Redesigning a three-helix minibinder for a pyridoxamine 5'-phosphate oxidase-like domain

The target is a pyridoxamine 5'-phosphate oxidase N-terminal domain-containing protein from Actinomycetes, and the binder is a 77-residue minibinder. Every gain, loss and tie below is a computed estimate, as are the structures; nothing here is measured.

Target sequence: MARLTDEVRRLFDDKNFAVLSTVEPDGAPHSTVVWVKRDEDDLLFALPRSRRKTANLYRDPRVSVAIFDPAGPYESVQVQGVAALQDDPDGTLIDELSHEYTGGPYPGFAGPNPEWVIARVTVEKVFSPWPA

Starting binder sequence: SNEELIRIMRELIRSLRRSALPRPVIRMFIRTLRFLIPGVKRGDPDLIDEAVMFIGTVRIALRKNRRRQAARRAARS

Predicted starting complex, target first:
Amino acid sequence: MARLTDEVRRLFDDKNFAVLSTVEPDGAPHSTVVWVKRDEDDLLFALPRSRRKTANLYRDPRVSVAIFDPAGPYESVQVQGVAALQDDPDGTLIDELSHEYTGGPYPGFAGPNPEWVIARVTVEKVFSPWPA
Amino acid sequence: SNEELIRIMRELIRSLRRSALPRPVIRMFIRTLRFLIPGVKRGDPDLIDEAVMFIGTVRIALRKNRRRQAARRAARS
């Protein structure tokens, strides 16, 4: 288990650009832009159960998360860890994240409300431009 | 609707062009939005969800950039 420094915590708390990478069945990485919430030293993601990244995590819990500030693009942090998945039938996390990122509830452009899952990532390694 | 989401994405491209973000970042964000539009048009739910999350994240970056610009002007008063 790794502790997050104040600089790393700030990058996640400021709603910077986050990319979640998961492992495909053939071992290839699959990467998407995601919304993120920090809970102490853990990272939380709201994922629809039926999507590829969620299926990947049920099979192989290893994740990589990259985050950077687009206004200062050469400072980035990568973390590696493992995800534990938990059902969120009320969609509490996605609602919180949507309000933070868009100012309102999650838009239903993709059709009916999906079954939401929370991926809780326990951070194991941190790669940052700042000293530990 | 998919058409409404595409309209939002195109408006965001225009906002990015006018922003003070670094030019390589603007170019990367616009290329990503343009990449996602055909998938949104097809109704691909994975690409629609990716577009929603990308839009939210870009809007945050634009808002933070505007706040930084305003803070620089205020510091000169």

In the starting model, the binder's helix 3 does most of the work. Its M53 packs on the target's V34 and W35, and its backbone hydrogen-bonds to W35. Binder residues F54, T57 and V58 lie against the target's F17, while V52 meets W35, Y106 and P107. Binder D46 and D49 form salt bridges with the target's R51, and K64 hydrogen-bonds to N16 and the backbone of D14. Helix 2 adds F29, on the target's F17 and P70, and helix 1 adds E4 and L5, on F109. Each round mutates the incumbent, the best design so far.

Round 1. In the middle of helix 3, what do M53->Q and G56->A do together?

Prediction: the pair ranks better and becomes the incumbent. Binder M53 packs on the target's V34 and W35; Q53 gives up V34 but keeps W35, and its side chain adds a hydrogen bond to W35's backbone. G56 has almost no contact, whereas A56 packs on the target's W35 and Y101. Glutamine's polar amide probably suits the exposed backbone here, but the two mutations are not separated.

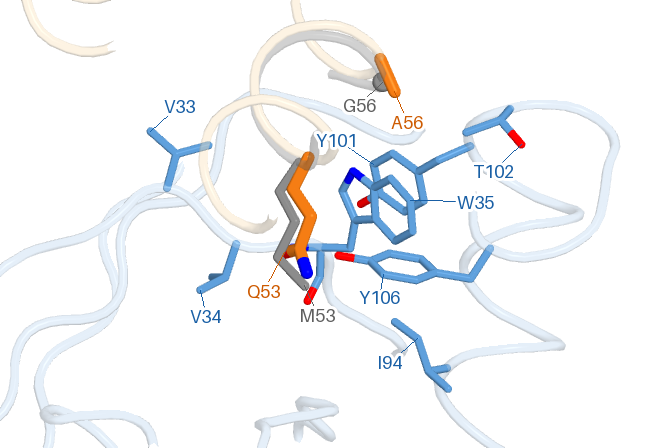
Binder mutations M53->Q and G56->A near the target's W35 and Y101, with the old side chains in gray, the new ones in orange and the target's residues in blue. In every panel, a dashed line is a polar contact in that particular model; some don't hold up in repeat predictions, and the text doesn't count them.

Round 2. What if the same two positions become Q53->E and A56->G?

Prediction: this is much less likely to bind, by the model, and the incumbent stays. Binder E53 gains a salt bridge with the target's K53 and keeps its own backbone's bond to W35, but the side-chain bond to W35's backbone is gone. G56 loses its packing on W35 and Y101. The new charge pair apparently does not repay these losses, though either mutation could be responsible.

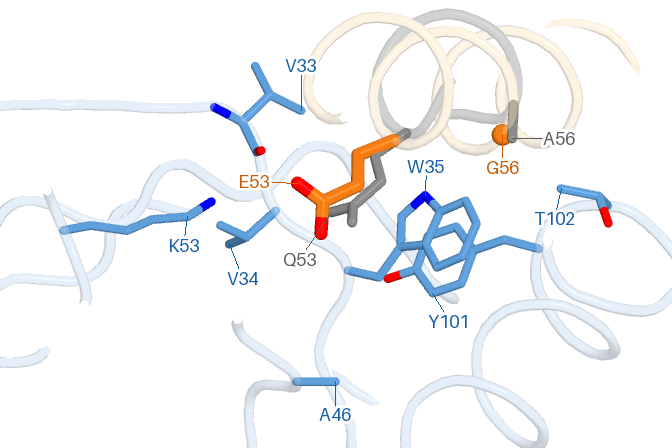
Binder mutations Q53->E and A56->G, with the target's W35, K53 and Y101 among the residues drawn.

Round 3. P22 sits in the loop between helices 1 and 2, and R68 lies late in helix 3. What happens with P22->D and R68->E?

Prediction: the double mutant ranks worse, so the incumbent is kept. Binder P22 packs on the target's A71 and P73; D22 trades that for a hydrogen bond to Y74. R68 pairs with the target's D69, while E68 makes little contact. Nearby, binder L21 loses A71 and V25 loses P70. Swapping a positive charge for a negative one beside D69 is a likely cost, but the share of each mutation is unknown.

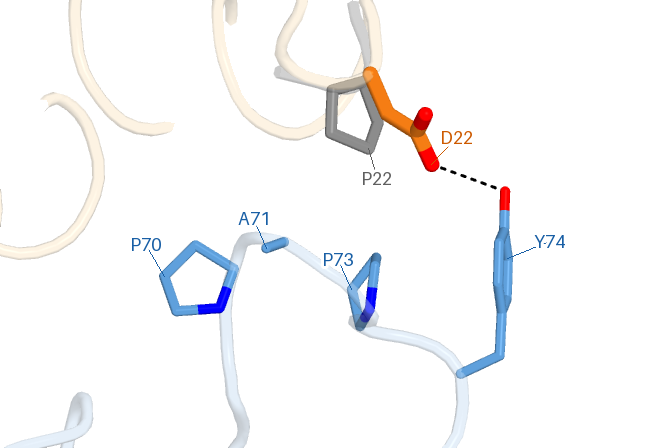
Binder mutation P22->D beside the target's A71, P73 and Y74.

Round 4. What do I6->L, in helix 1, and T57->I, in helix 3, do to the incumbent?

Prediction: together they are expected to enhance affinity, and both are carried forward. Residue 6 has no steady contact with the target in either form. Binder T57 packs on the target's F17 alone; I57 reaches F17, W35 and Y101. Isoleucine's larger, greasier side chain plausibly suits this aromatic patch, although the gain cannot be assigned to it with certainty.

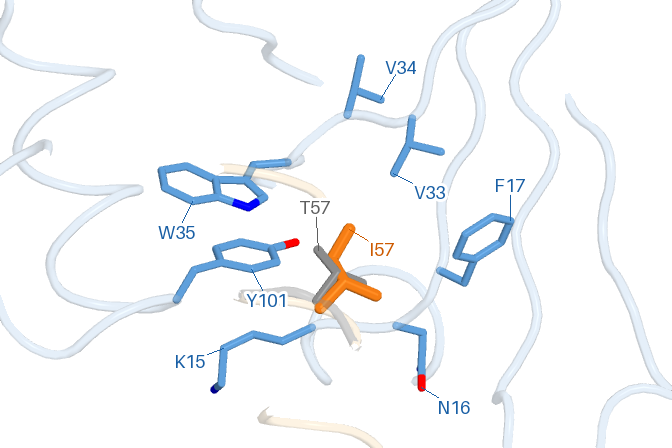
Binder mutation T57->I among the target's F17, W35 and Y101.

Round 5. How does the incumbent take F29->R, in helix 2, with K64->F, in helix 3?

Prediction: the combination is strongly deleterious, and the incumbent stands. Binder F29 packs on the target's F17 and P70, and K64 hydrogen-bonds to N16 and D14's backbone. The model cannot place the variant reliably, so its new contacts are unknown. Charge replaces an aromatic ring at one site and a ring replaces charge at the other; that mismatch may matter, but neither change is tested alone.

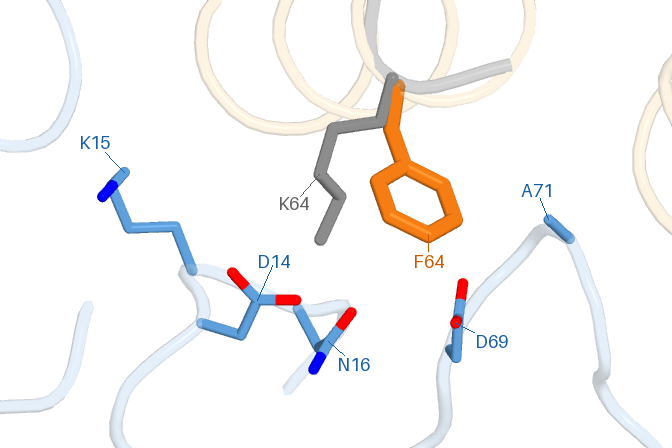
Binder mutation K64->F, laid onto the earlier design's pose, near the target's D14, K15 and N16.

Round 6. What if helix 3 takes Q53->V, F54->D and A61->W at once?

Prediction: the triple mutant is predicted to destabilize the complex severely, and it is dropped. In the incumbent, binder Q53 bonds to and packs on the target's W35, F54 packs on F17 and V33, and A61 packs on P70. No dependable pose emerges for the variant. Aspartate's charge is a poor match for the greasy F17 and V33, one likely contributor among three.

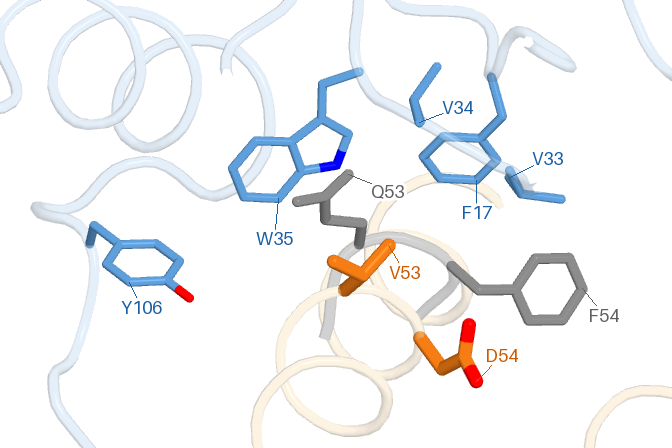
Binder mutations Q53->V and F54->D near the target's F17, V33 and W35.

Round 7. What about P45->G, V52->T and I60->N, spread along helix 3?

Prediction: the set ranks worse, and the incumbent remains. Binder G45 gains a backbone hydrogen bond to the target's R51. T52 touches the same Y106, P107 and F109 as V52 did. N60 keeps K15 but replaces packing on Y101 with a hydrogen bond to its backbone. Elsewhere, K64 gains a salt bridge with D69 and loses its bond to D14. More polar side chains at 52 and 60 may weaken the greasy contacts, but the contacts alone do not settle it.

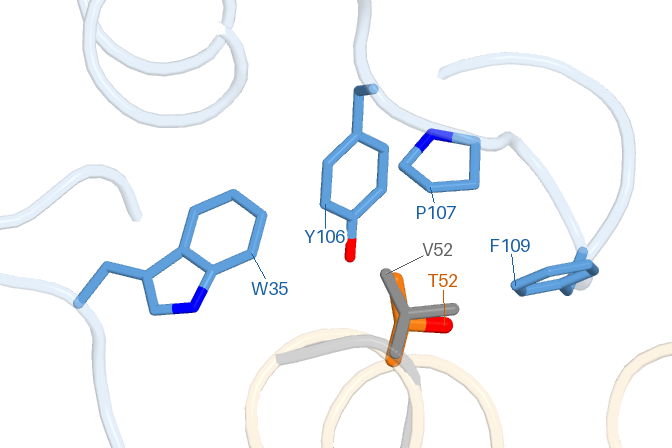
Binder mutation V52->T near the target's Y106, P107 and F109.

Round 8. Can three greasy positions be reshaped with F29->Y, F54->L and I57->V?

Prediction: by the model, this trio is far less likely to bind, and the incumbent is unchanged. Binder F29 packs on the target's F17 and P70, F54 on F17 and V33, and I57 on F17, W35 and Y101. The variant has no reliable placement, so the contacts do not show which change does the harm. All three surround F17, and altering them together may be what costs.

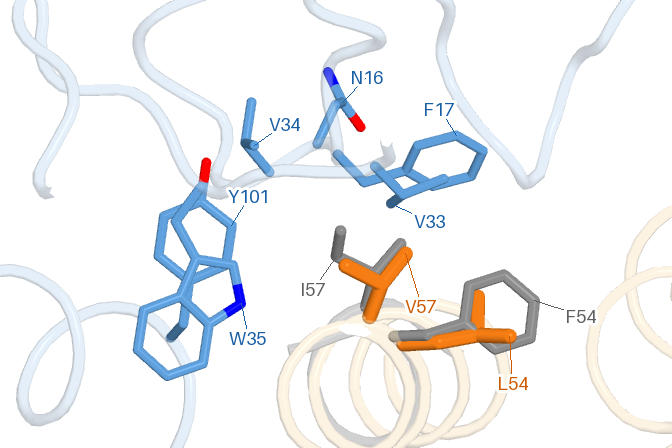
Binder mutations I57->V and F54->L around the target's F17, V33 and W35.

Round 9. At the start of helix 1, what do N2->Q and L5->Y do?

Prediction: the pair is neutral, and the incumbent is retained. Binder Q2 now packs on the target's F109, and Y5 adds P107 to L5's contact with F109. Meanwhile binder E4 and V52 both lose F109. Gains and losses on the same ring seem to cancel.

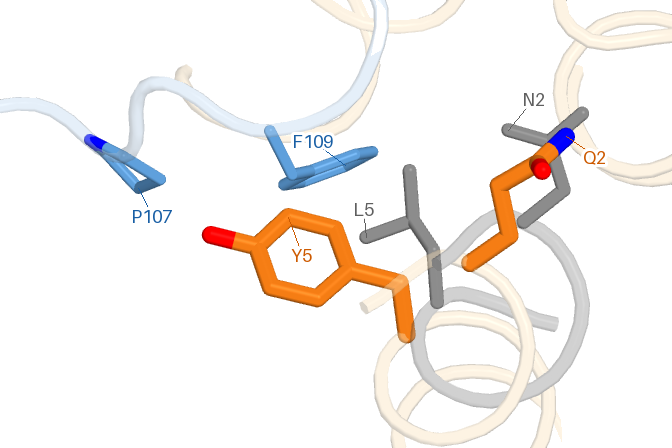
Binder mutations L5->Y and N2->Q beside the target's P107 and F109.

Round 10. What does K64->R do on its own, near the far end of helix 3?

Prediction: this single mutation is beneficial, and R64 joins the incumbent. Binder K64 hydrogen-bonds to the target's N16 and D14's backbone; R64 keeps only the D14 bond and sits near the like charge of K15. L21's packing on A71 and R68's salt bridge with D69 also disappear. The listed contacts do not explain the gain.

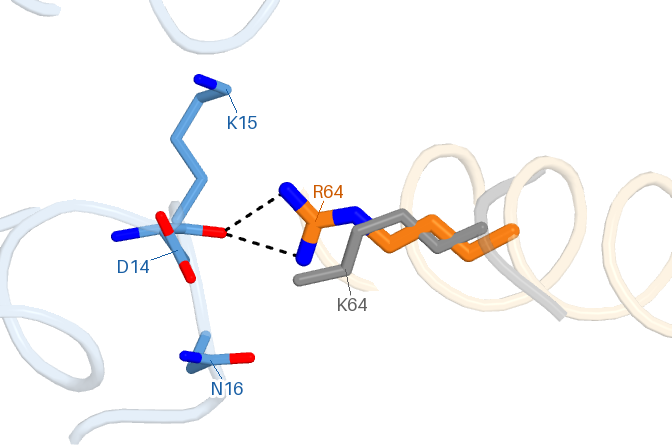
Binder mutation K64->R near the target's D14, K15 and N16.

Round 11. Does L5->M alone, in helix 1, change anything?

Prediction: it ranks about level, so the incumbent keeps L5. Either side chain packs on the target's F109. Both are greasy and similar in size, which probably explains the tie.

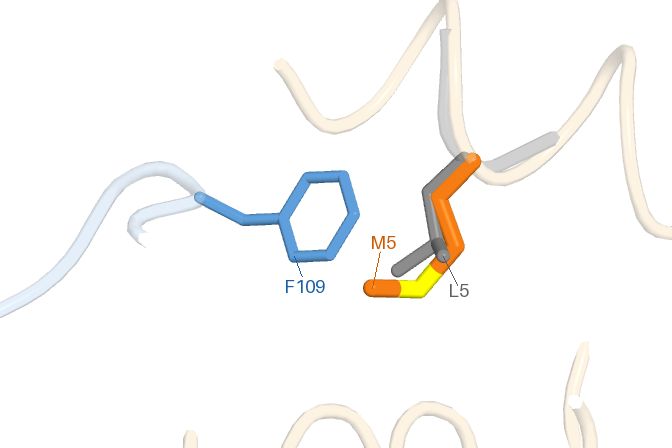
Binder mutation L5->M against the target's F109.

Round 12. What follows from F29->W, E50->F and A56->R?

Prediction: affinity is expected to fall sharply, and all three are discarded. Binder F29 packs on the target's F17 and P70, A56 packs on W35 and Y101, and E50 only grazes T32, V33 and R51. The variant's pose is not trustworthy. Arginine is much larger than alanine and may not fit at 56, but the blame cannot be divided.

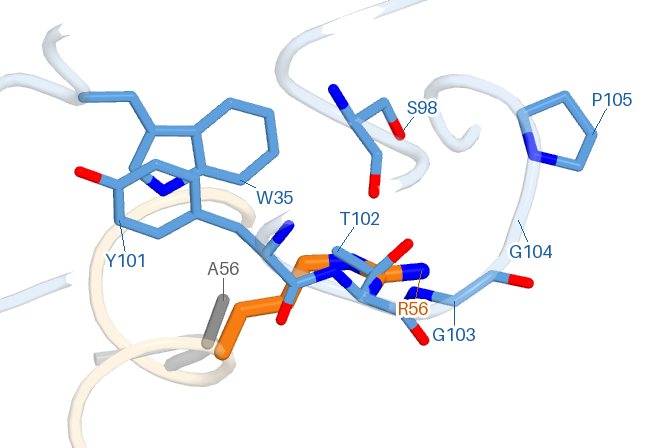
Binder mutation A56->R, laid onto the earlier design's pose, near the target's W35 and Y101.

Round 13. What if E4->A, in helix 1, is joined by Q53->M, the starting residue at that site?

Prediction: the pair ranks far worse, and the incumbent holds. Binder E4 packs on the target's F109, and Q53 hydrogen-bonds to W35's backbone through its side chain. Methionine cannot replace that polar bond in kind, a plausible cost. Still, the starting design carried M53 with a clear pose, so this does not fully explain the collapse.

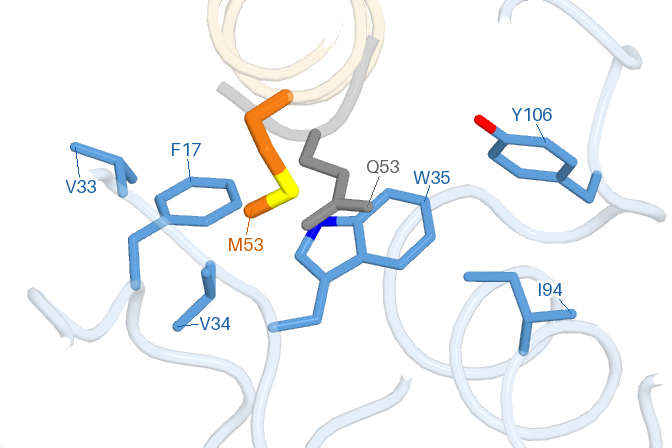
Binder mutation Q53->M near the target's V34, W35 and Y106.

Round 14. What do S1->M, at the binder's very first residue, and Q53->F do?

Prediction: the double mutant is predicted to be highly deleterious and is rejected. Binder S1 hardly meets the target's F109, while Q53 both bonds to and packs on W35. Without a reliable pose, the new contacts stay unknown. Phenylalanine cannot supply glutamine's side-chain hydrogen bond, which makes it a likely but unproven culprit.

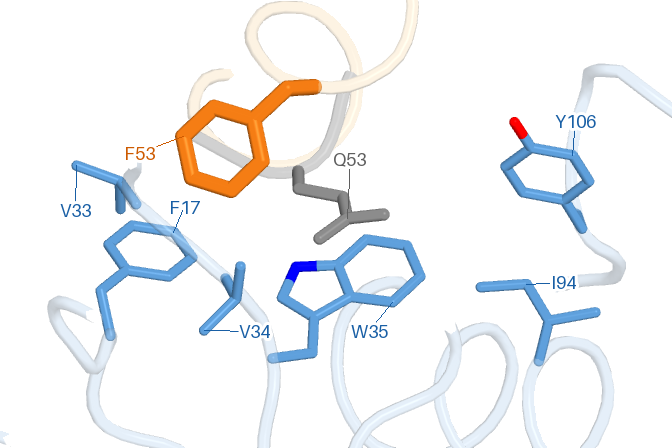
Binder mutation Q53->F near the target's V34, W35 and Y106.

Round 15. Is there room for A61->I in helix 3?

Prediction: alone, this mutation is expected to reduce affinity, and A61 stays. Both side chains pack on the target's P70. Binder R64 gains N16 and D69, and R68 regains D69, yet L21 loses P70 while P22 and V25 lose P73. The bulkier isoleucine may disturb this neighboring packing, outweighing the new polar contacts.

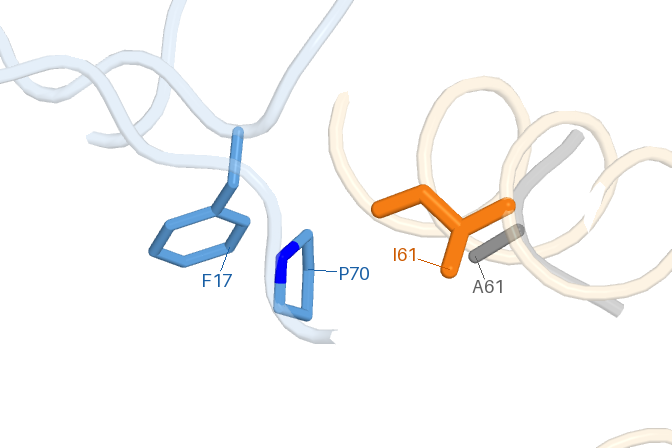
Binder mutation A61->I near the target's F17 and P70.

Round 16. What if S1->Y, V52->W and A61->W are combined?

Prediction: the triple mutant is predicted to destabilize the complex by a wide margin, leaving the incumbent in place. Binder V52 packs on the target's Y106 and P107, and A61 on P70. The variant yields no pose worth reading. Two large rings replacing smaller side chains may overfill the interface, though no single mutation is isolated.

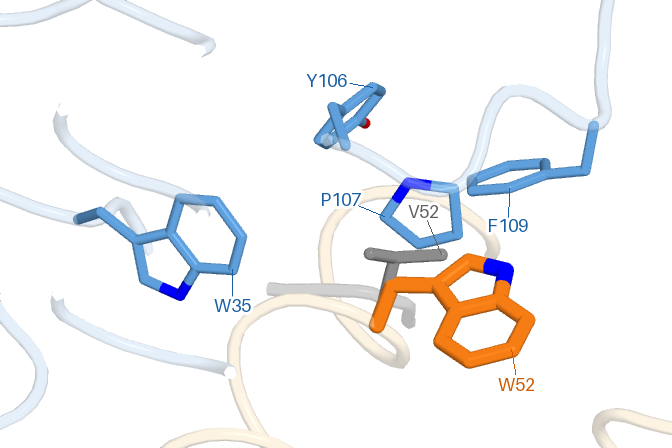
Binder mutation V52->W near the target's W35, Y106, P107 and F109.

Round 17. What do M28->L and T32->I, in helix 2, do alongside F54->L, in helix 3?

Prediction: the trio is predicted to stabilize the complex, and all three mutations are kept. Binder L28 holds the target's F17 and F68 just as M28 did, and L54 holds F17 and V33 just as F54 did. T32 has no steady contact, whereas I32 packs on F17 and V33; binder E50 also gains V33. The added greasy contact at 32 is the clearest candidate for the gain, not a proven cause.

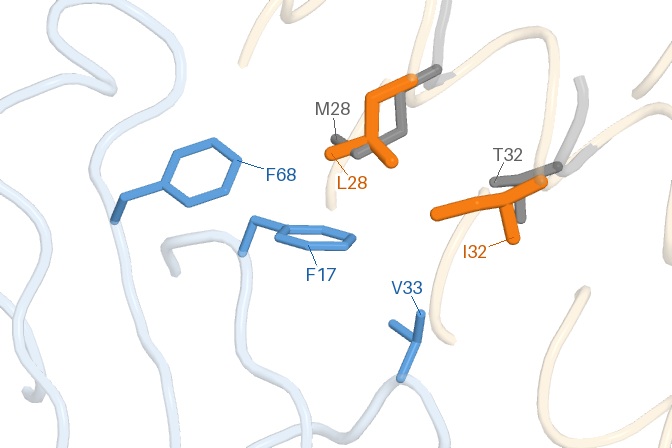
Binder mutations M28->L and T32->I near the target's F17, V33 and F68.

The design from round 17 is the overall best, and it ranks far better than the starting one. It carries I6->L, M28->L, T32->I, M53->Q, F54->L, G56->A, T57->I and K64->R.

Final binder sequence: SNEELLRIMRELIRSLRRSALPRPVIRLFIRILRFLIPGVKRGDPDLIDEAVQLIAIVRIALRRNRRRQAARRAARS

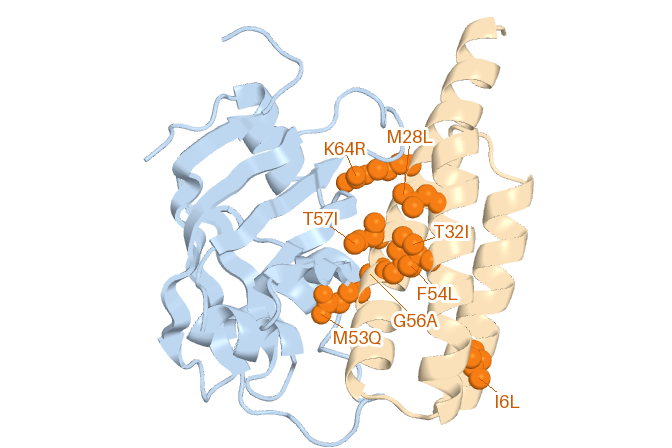
The whole final complex, with the target in pale blue, the binder in pale orange and the side chains that differ from the start as orange spheres.

What does this target want from a binder? The predictions favor a greasy surface around the target's F17 and V33, supplied by binder L28, F29, I32, L54 and I57. Leucine at 54 does well in round 17 but appears in a failed trio in round 8, so its neighbors may matter. Every replacement tried at F29 (R, Y or W) sits in a failing combination, which makes keeping F29 the cautious choice.

Beside the target's W35, position 53 favors a neutral, polar side chain that can hydrogen-bond to the backbone. E, V, M and F there all accompany large losses, though never alone. Position 56 favors small A, and 61 does too: I61 is worse by itself, and W61 appears only in failures. V52 should stay greasy and modest in size, since T and W both come with losses.

At the edges, binder D46 and D49 answer the target's positive R51 and are never varied. R64 is favored over K64 in a clean single test, for reasons the contacts leave open. L5 needs only a greasy touch on F109, and M serves about as well. The things to avoid are charge facing the greasy patch and bulk where the helix sits close, with the caution that most of these lessons come from mutations made together.